Engineer: The target is lysozyme, and the site spans several helices, nearby loops and two strand residues.

Its sequence is: MLAQMLKQDEGYKETVYWDTEGYPTIGIGHLILKKKTRDMGEINRELSSHVGRIVNDGKISGAEVLALFERDLAAIQRTMMAVPALASVYVELDAVRKTAIENMVFQMGAIGVSKFPGMLRALKAKDWNMAYKQALDSSWAKQTPNRANRVASVLKLGSYAPYEF

The starting 70-residue minibinder is: RRRGFRLTLEEMVEFFRENADDLIEFFRDLDGDEAEELFRDFMSEGIFDDDESEEFAEFFRDLLDRAFFR

In silico complex, binder last:
């Protein structure tokens, strides 16, 4: 479910591309280097390290995309559990709303999501309408309004209807 | 995109300082491999150049020293 959400929100590419900030990216929003570089030698060396084989053409397989995604998901789950304000709410959510939080963490990091105290308090109280309202009362919603509305609507509804699965 | 909301070094250090007691208690449940993995995971949430990455590594190591050795 999360992979399908993030394919819509982040895109899916088996070839290196540059995100809106100019960072080299591949797969499902997988950042290769934290450097605004167009040097394919540097990019391929780092990507080779990530996938565990020599990559010299900026291309990976669909299986490699999924493997990178699973490692990225495991990483965000580890950081979420180290952030008490987020972890204490996340662990008590139903599976659908858990994926909405994971989507937010994928976009802005666990520390970033912890800076939504009104949303987290509402989620803890299972006040879904307030969680929606608090999530959208944010610079996140101003900067990425379509994605924010989709994710916040999942928090409100407890279903993937906003993604039309 | 995902990376347009990445943390600065200052934002990450501020979070860790504001939550130090809880984080130190959490770190005490980790072994060395787990702590290194978590460091790399938090590094992935920020955009840091080489100098900033080294600065964060020193800061994170100091937190671990407080959890395990002092």
């Amino acid at each position: 479910m999360l992979a399908q959400m993030l394919k819509q929100d982040e895109g899916y590419k088996e070839t290196v591309y540059w995100d809106t900030e100019g960072y080299p990216t591949i797969g499902i929003g997988h950042l290769i280097l934290k450097k605004k570089t167009r040097d394919m030698g540097e990019i391929n060396r780092e990507l080779s390290s990530h996938v565990g084989r020599i990559v010299n053409d900026g291309k990976i397989s669909g299986a490699e995309v999924l493997a990178l995604f699973e490692r990225d998901l495991a990483a965000i789950q580890r950081t979420m559990m180290a952030v008490p304000a987020l972890a204490s709410v996340y662990v008590e959510l139903d599976a659908v709303r858990k994926t909405a939080i994971e989507n937010m963490v994928f976009q802005m990091g666990a520390i970033g999501v912890s800076k939504f105290p009104g949303m987290l308090r509402a989620l803890k109280a299972k006040d879904w309408n307030m969680a929606y309202k608090q999530a959208l009362d944010s610079s996140w919603a101003k900067q990425t309004p379509n994605r924010a509305n989709r994710v916040a609507s999942v928090l409100k509804l407890g279903s993937y209807a906003p993604y039309e699965f | 995109r995902r990376r347009g909301f990445r943390l600065t070094l200052e934002e990450m250090v501020e979070f860790f300082r504001e939550n130090a007691d809880d984080l130190i208690e959490f770190f005490r449940d980790l072994d060395g491999d787990e702590a290194e993995e978590l460091f790399r995971d938090f590094m992935s949430e920020g955009i840091f150049d080489d100098d900033e990455s080294e600065e964060f590594a020193e800061f994170f190591r100091d937190l671990l020293d407080r959890a395990f050795f002092r």

Analyst: All structures and binding effects here are computed estimates, with no experimental test behind them.

Engineer: The first round makes E11W and F16M in binder helix 1. E11 grazes target K115, and F16 rests against target I111. What happens?

Analyst: The pair is predicted to be severely damaging, and no reliable binding arrangement emerges. Added bulk at 11 or the lost ring at 16 could be responsible. The starting design remains the current lead.

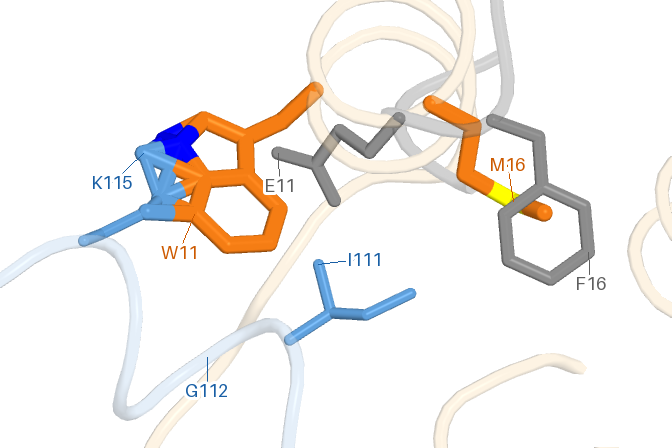
E11W and F16M near target I111 and K115, with old side chains gray, new ones orange and target residues blue. Here and below, any dashes link polar atoms that lie close in one sampled model; the text goes by what most predictions agree on, which may be fewer bonds.

Engineer: What about E45V with I47H? In helix 2, E45 hydrogen-bonds to target T79 and the A110 backbone, while loop residue I47 touches target Y23 and K34.

Analyst: The modelled interaction gets much weaker, so both are dropped. V45 has no stable contact, H47 keeps only target Y23, and binder F42 loses target V83. Valine's side chain cannot form glutamate's hydrogen bonds, which probably contributes.

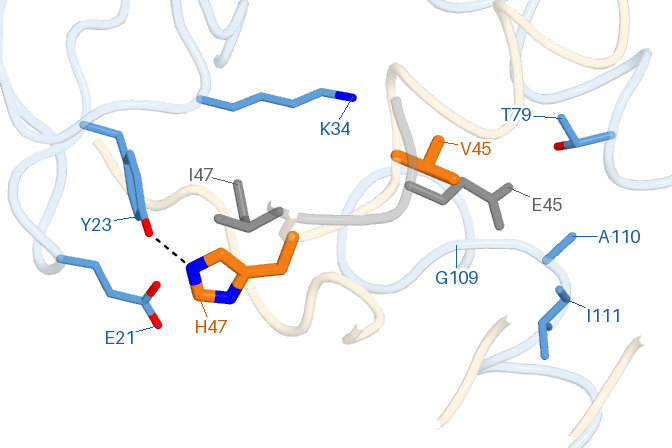
E45V and I47H near target Y23, K34, T79 and A110.

Engineer: And R6L, in the binder's N-terminal loop? R6 forms a salt bridge with target D19.

Analyst: This is predicted to be advantageous and joins the current lead. L6 lies against target K34, perhaps suiting lysine's hydrocarbon stem. Binder S44 gains a backbone hydrogen bond to that lysine, and binder E45 trades packing against target T79 for a bond to the target's I111 backbone.

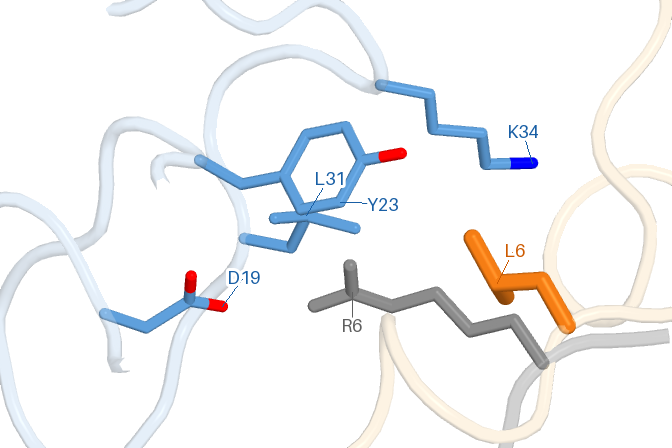
R6L near target D19 and K34.

Engineer: Next come R2Q and F42K. Loop residue R2 touches target Q107, and F42, in helix 2, sits among target T79, A82, V83 and I111.

Analyst: Together they are predicted to be very damaging, leaving no dependable placement, and neither is kept. A charge in that largely nonpolar patch is the likelier cause, though it is not tested alone.

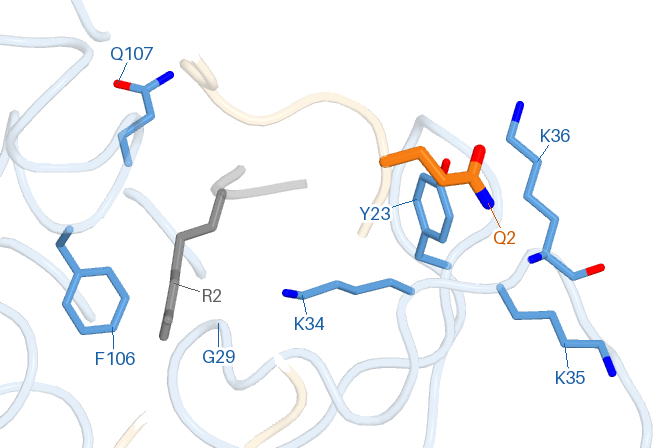
R2Q near target F106 and Q107, with the variant laid onto the earlier design's pose.

Engineer: How do R1M and R3S fare? In the current lead, R1 brushes target T20, Q107 and R147, while R3 contacts target E21, Y23 and L31.

Analyst: The modelled interaction gets stronger, and both carry forward. M1 meets target M108 and G109 and bonds backbone to backbone with target G29. S3 keeps target Y23 and L31 and hydrogen-bonds to target D19. Smaller, uncharged residues may let this loop settle closer.

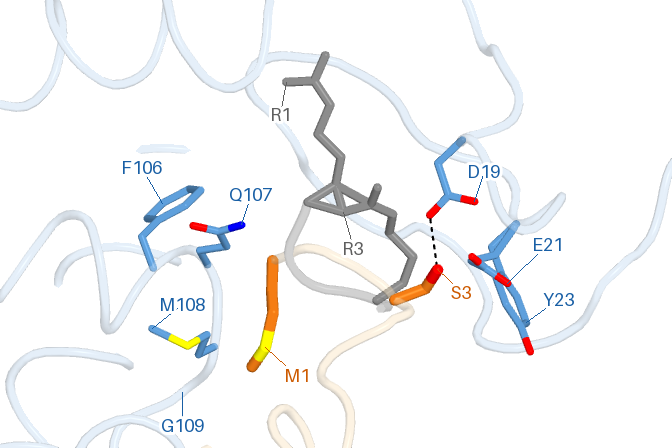
R1M and R3S near target D19, Y23 and M108, with the old binder laid onto the new pose.

Engineer: What does L23F do in helix 1, where L23 just reaches target A82?

Analyst: It is predicted to be tolerated, and the current lead stands. F23 only skims target A82 and V83, apparently too peripheral to matter.

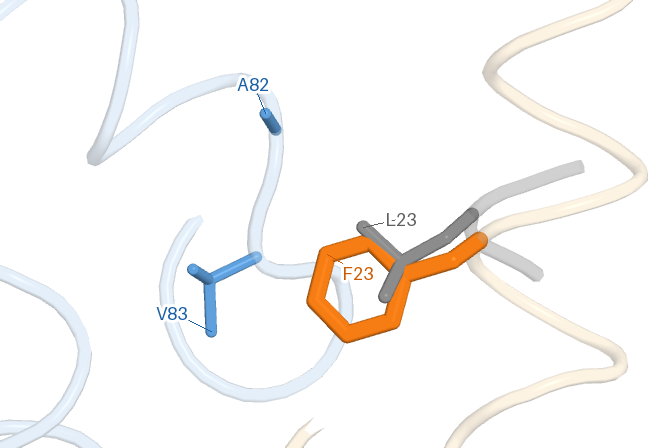
L23F near target A82 and V83.

Engineer: This round combines G4R, M12Y and F15L. Loop residue G4 grazes target E21. In helix 1, M12 touches target I111, and F15 touches target V83 and I111.

Analyst: The modelled interaction gets far weaker, so none stays. The binder shifts, and M1 loses its hold on target G29, M108 and G109. R4 makes only glancing contacts, Y12 keeps target I111, and L15 swaps target V83 for K115. The shift may explain the loss, but no single change can be blamed.

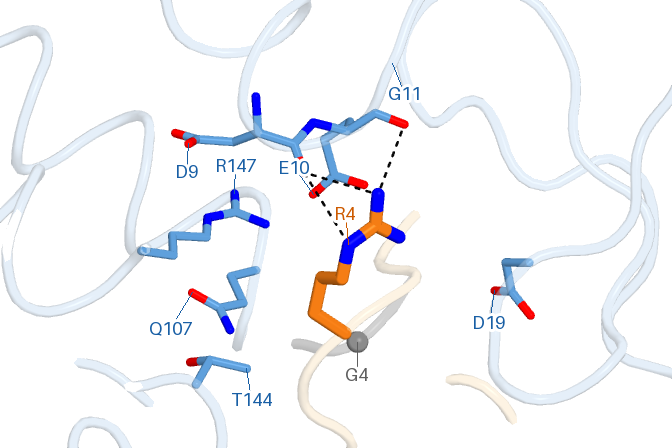
G4R near target D19, Q107 and T144, with the old binder laid onto the new pose.

Engineer: And M12L with D41E? M12 rests on target I111, while D41, in helix 2, touches target A75 and forms a salt bridge with target R78.

Analyst: The combination is predicted to be strongly damaging and is discarded. E41 keeps the same contacts, but L12 scarcely reaches target I111. Methionine's reach may matter, although that small difference hardly explains so large a loss.

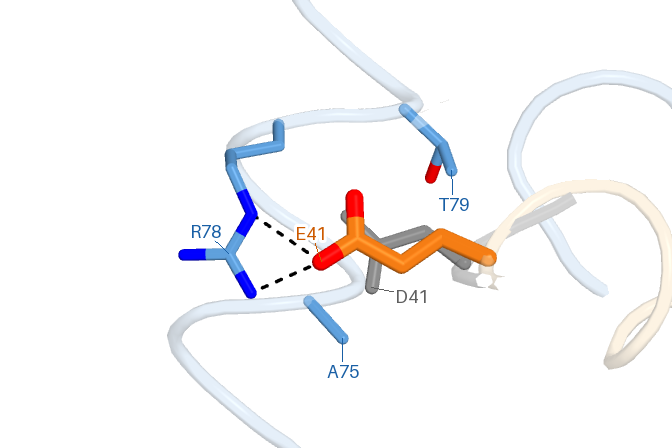
D41E near target A75 and R78.

Engineer: What about R2D and E25D? R2 now forms a salt bridge with target E10, bonds to the target's D9 and Q107 backbones, and sits near target R147. E25, in helix 1, has no stable contact.

Analyst: The modelled interaction is essentially unchanged, so neither is adopted. D2 keeps only target Q107, while binder M1 gains a backbone bond with target F106. Relief from repulsion by target R147 may offset the lost bridge.

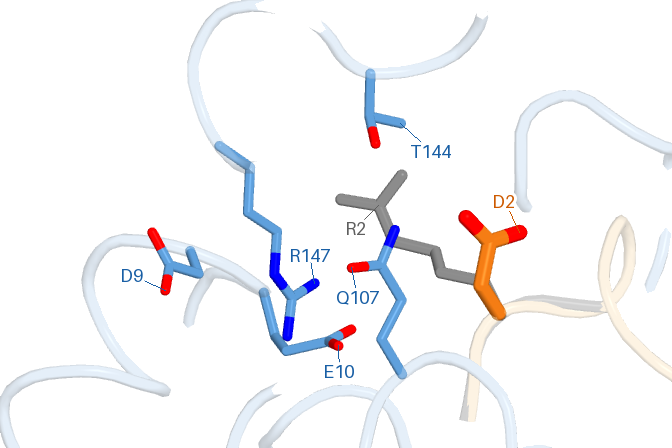
R2D near target E10, Q107 and R147.

Engineer: Now R2D comes with G4A and R61N. R2 has those same contacts, G4 grazes target E21, and R61, in helix 3, has no steady partner on the target.

Analyst: This set is predicted to be advantageous and becomes the current lead. D2 adds a hydrogen bond to target Q107, A4 settles against target E21, and N61 remains uninvolved. Binder M1 gains target L31 and the F106 backbone bond. Since R2D brings no gain with E25D, alanine's methyl group plausibly helps, but its effect is not isolated.

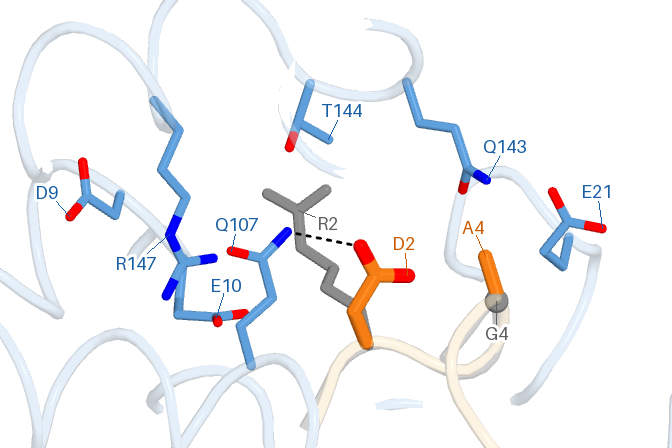
R2D and G4A near target E21 and Q107.

Engineer: How does F26Y fare in helix 1? F26 lies against target M81 and A82.

Analyst: It is predicted to be tolerated but is not retained. Y26 touches the same pair, suggesting the hydroxyl adds little.

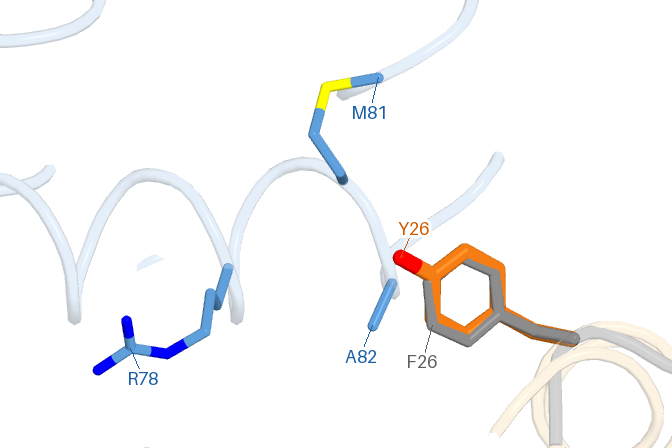
F26Y near target M81 and A82.

Engineer: And L23F together with F26Y, where L23 brushes target A82 and F26 covers target M81 and A82?

Analyst: The modelled interaction holds about level, and the current lead stays. F23 remains marginal and Y26 keeps its partners. Binder F15 picks up target S114, without evident benefit.

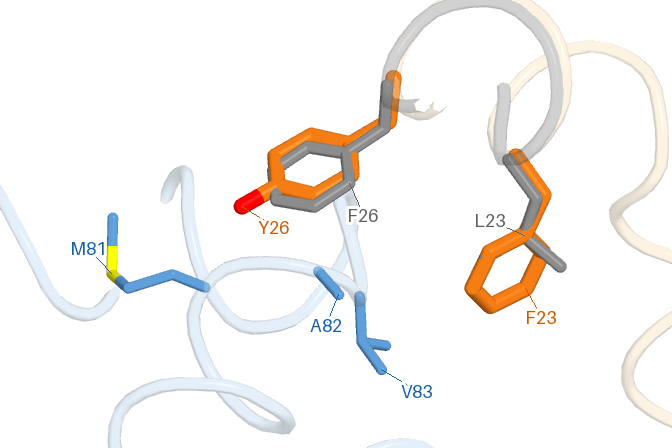
L23F and F26Y near target M81, A82 and V83.

Engineer: What about M1T? M1 bonds backbone to backbone with target G29 and F106 and touches target L31 and M108.

Analyst: The change is predicted to be tolerated, though M1 stays. T1 loses target M108 but keeps the rest, so the backbone bonds may matter more than side-chain length.

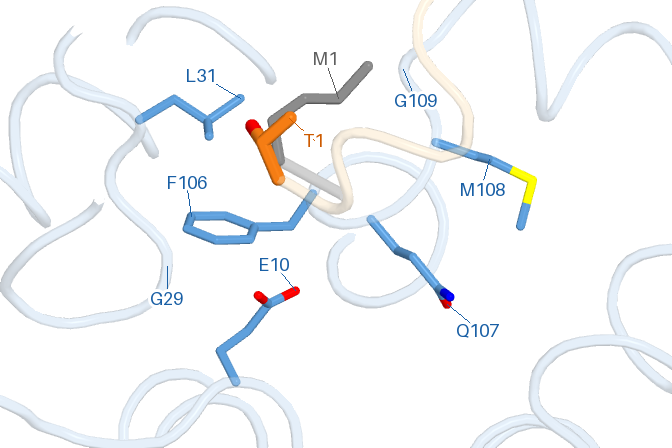
M1T near target G29, L31, F106 and M108.

Engineer: Next is F26Y with D65E. F26 touches target M81 and A82, and D65, in helix 3, has no lasting contact.

Analyst: There is little difference in the modelled interaction, and neither is kept. Y26 preserves the packing, and E65 seems too uninvolved to count.

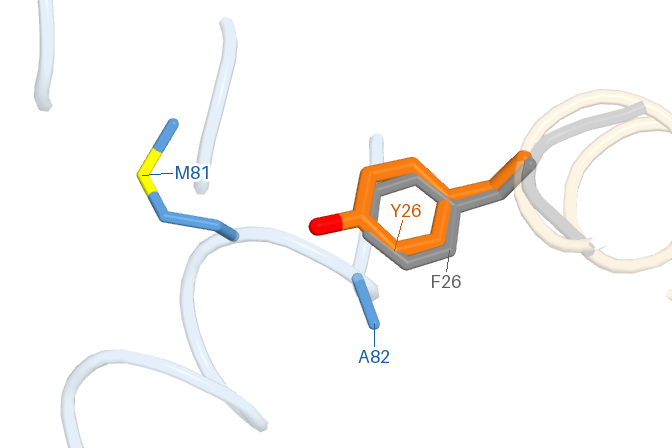
F26Y beside target M81 and A82.

Engineer: And F26Y with F39L and S44G? F26 sits as before. In helix 2, F39 has no stable target contact, and the S44 backbone bonds to target K34.

Analyst: The trio is predicted to be tolerated, leaving the current lead in place. Their contacts persist, and binder S3 adds target E21. Glycine presumably suffices at 44 because that bond needs no side chain.

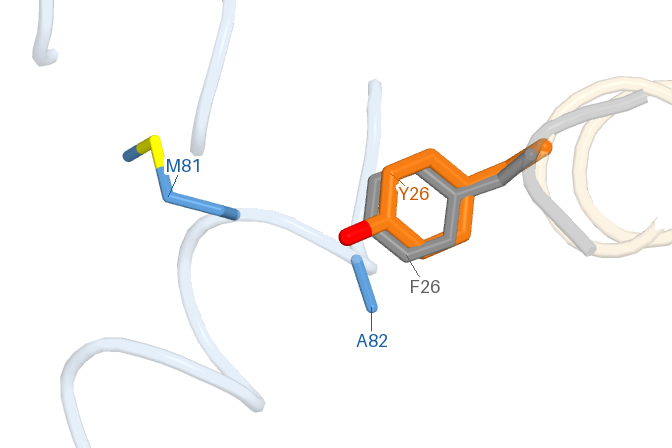
F26Y with target M81 and A82.

Engineer: What do A4P and F5Y do in the N-terminal loop? A4 touches target E21, and F5 nestles among target Q107, M108, W140 and Q143.

Analyst: The modelled interaction gets much weaker, and both are dropped. Y5 keeps its neighbours and adds hydrogen bonds to target Q107 and Q143, but P4 leaves target E21, and binder M1 loses target G29, L31 and F106. Proline's rigidity may distort the loop, though tyrosine could contribute.

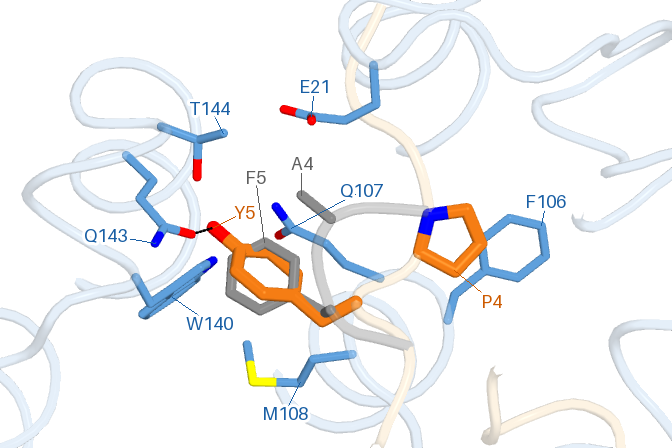
A4P and F5Y near target E21, Q107, W140 and Q143.

Engineer: Which design comes out best?

Analyst: The one carrying R1M, R2D, R3S, G4A, R6L and R61N. Its modelled interaction is far stronger than the starting design's, and its interface is confidently predicted.

Its sequence is: MDSAFLLTLEEMVEFFRENADDLIEFFRDLDGDEAEELFRDFMSEGIFDDDESEEFAEFFNDLLDRAFFR

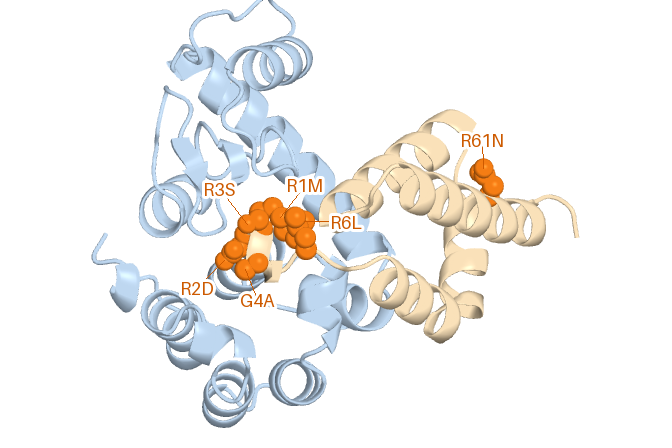
The final complex, with the target pale blue, the binder pale orange and side chains that differ from the start as orange spheres.

Engineer: What does this target want from a binder?

Analyst: The predictions favor an N-terminal loop with fewer arginines, its backbone bonded to target G29, F106 and Q107. They favor small residues at binder positions 3 and 4 and leucine at 6, with the F5 ring retained beside target W140.

Nonpolar binder residues L7, M12, F15, F26, L38 and F42 cover the patch around target A82, V83 and I111. The binder's acidic E37 and D41 pair with target R78, its E45 bonds to target T79 and the A110 and I111 backbones, and its I47 and nearby backbone hold target K34.

Binder positions 1, 23, 26 and 44 accept some variation. The changes to avoid are charge at 42, proline or arginine at 4, and replacing M12 or E45, with the caution that each is seen only alongside other changes.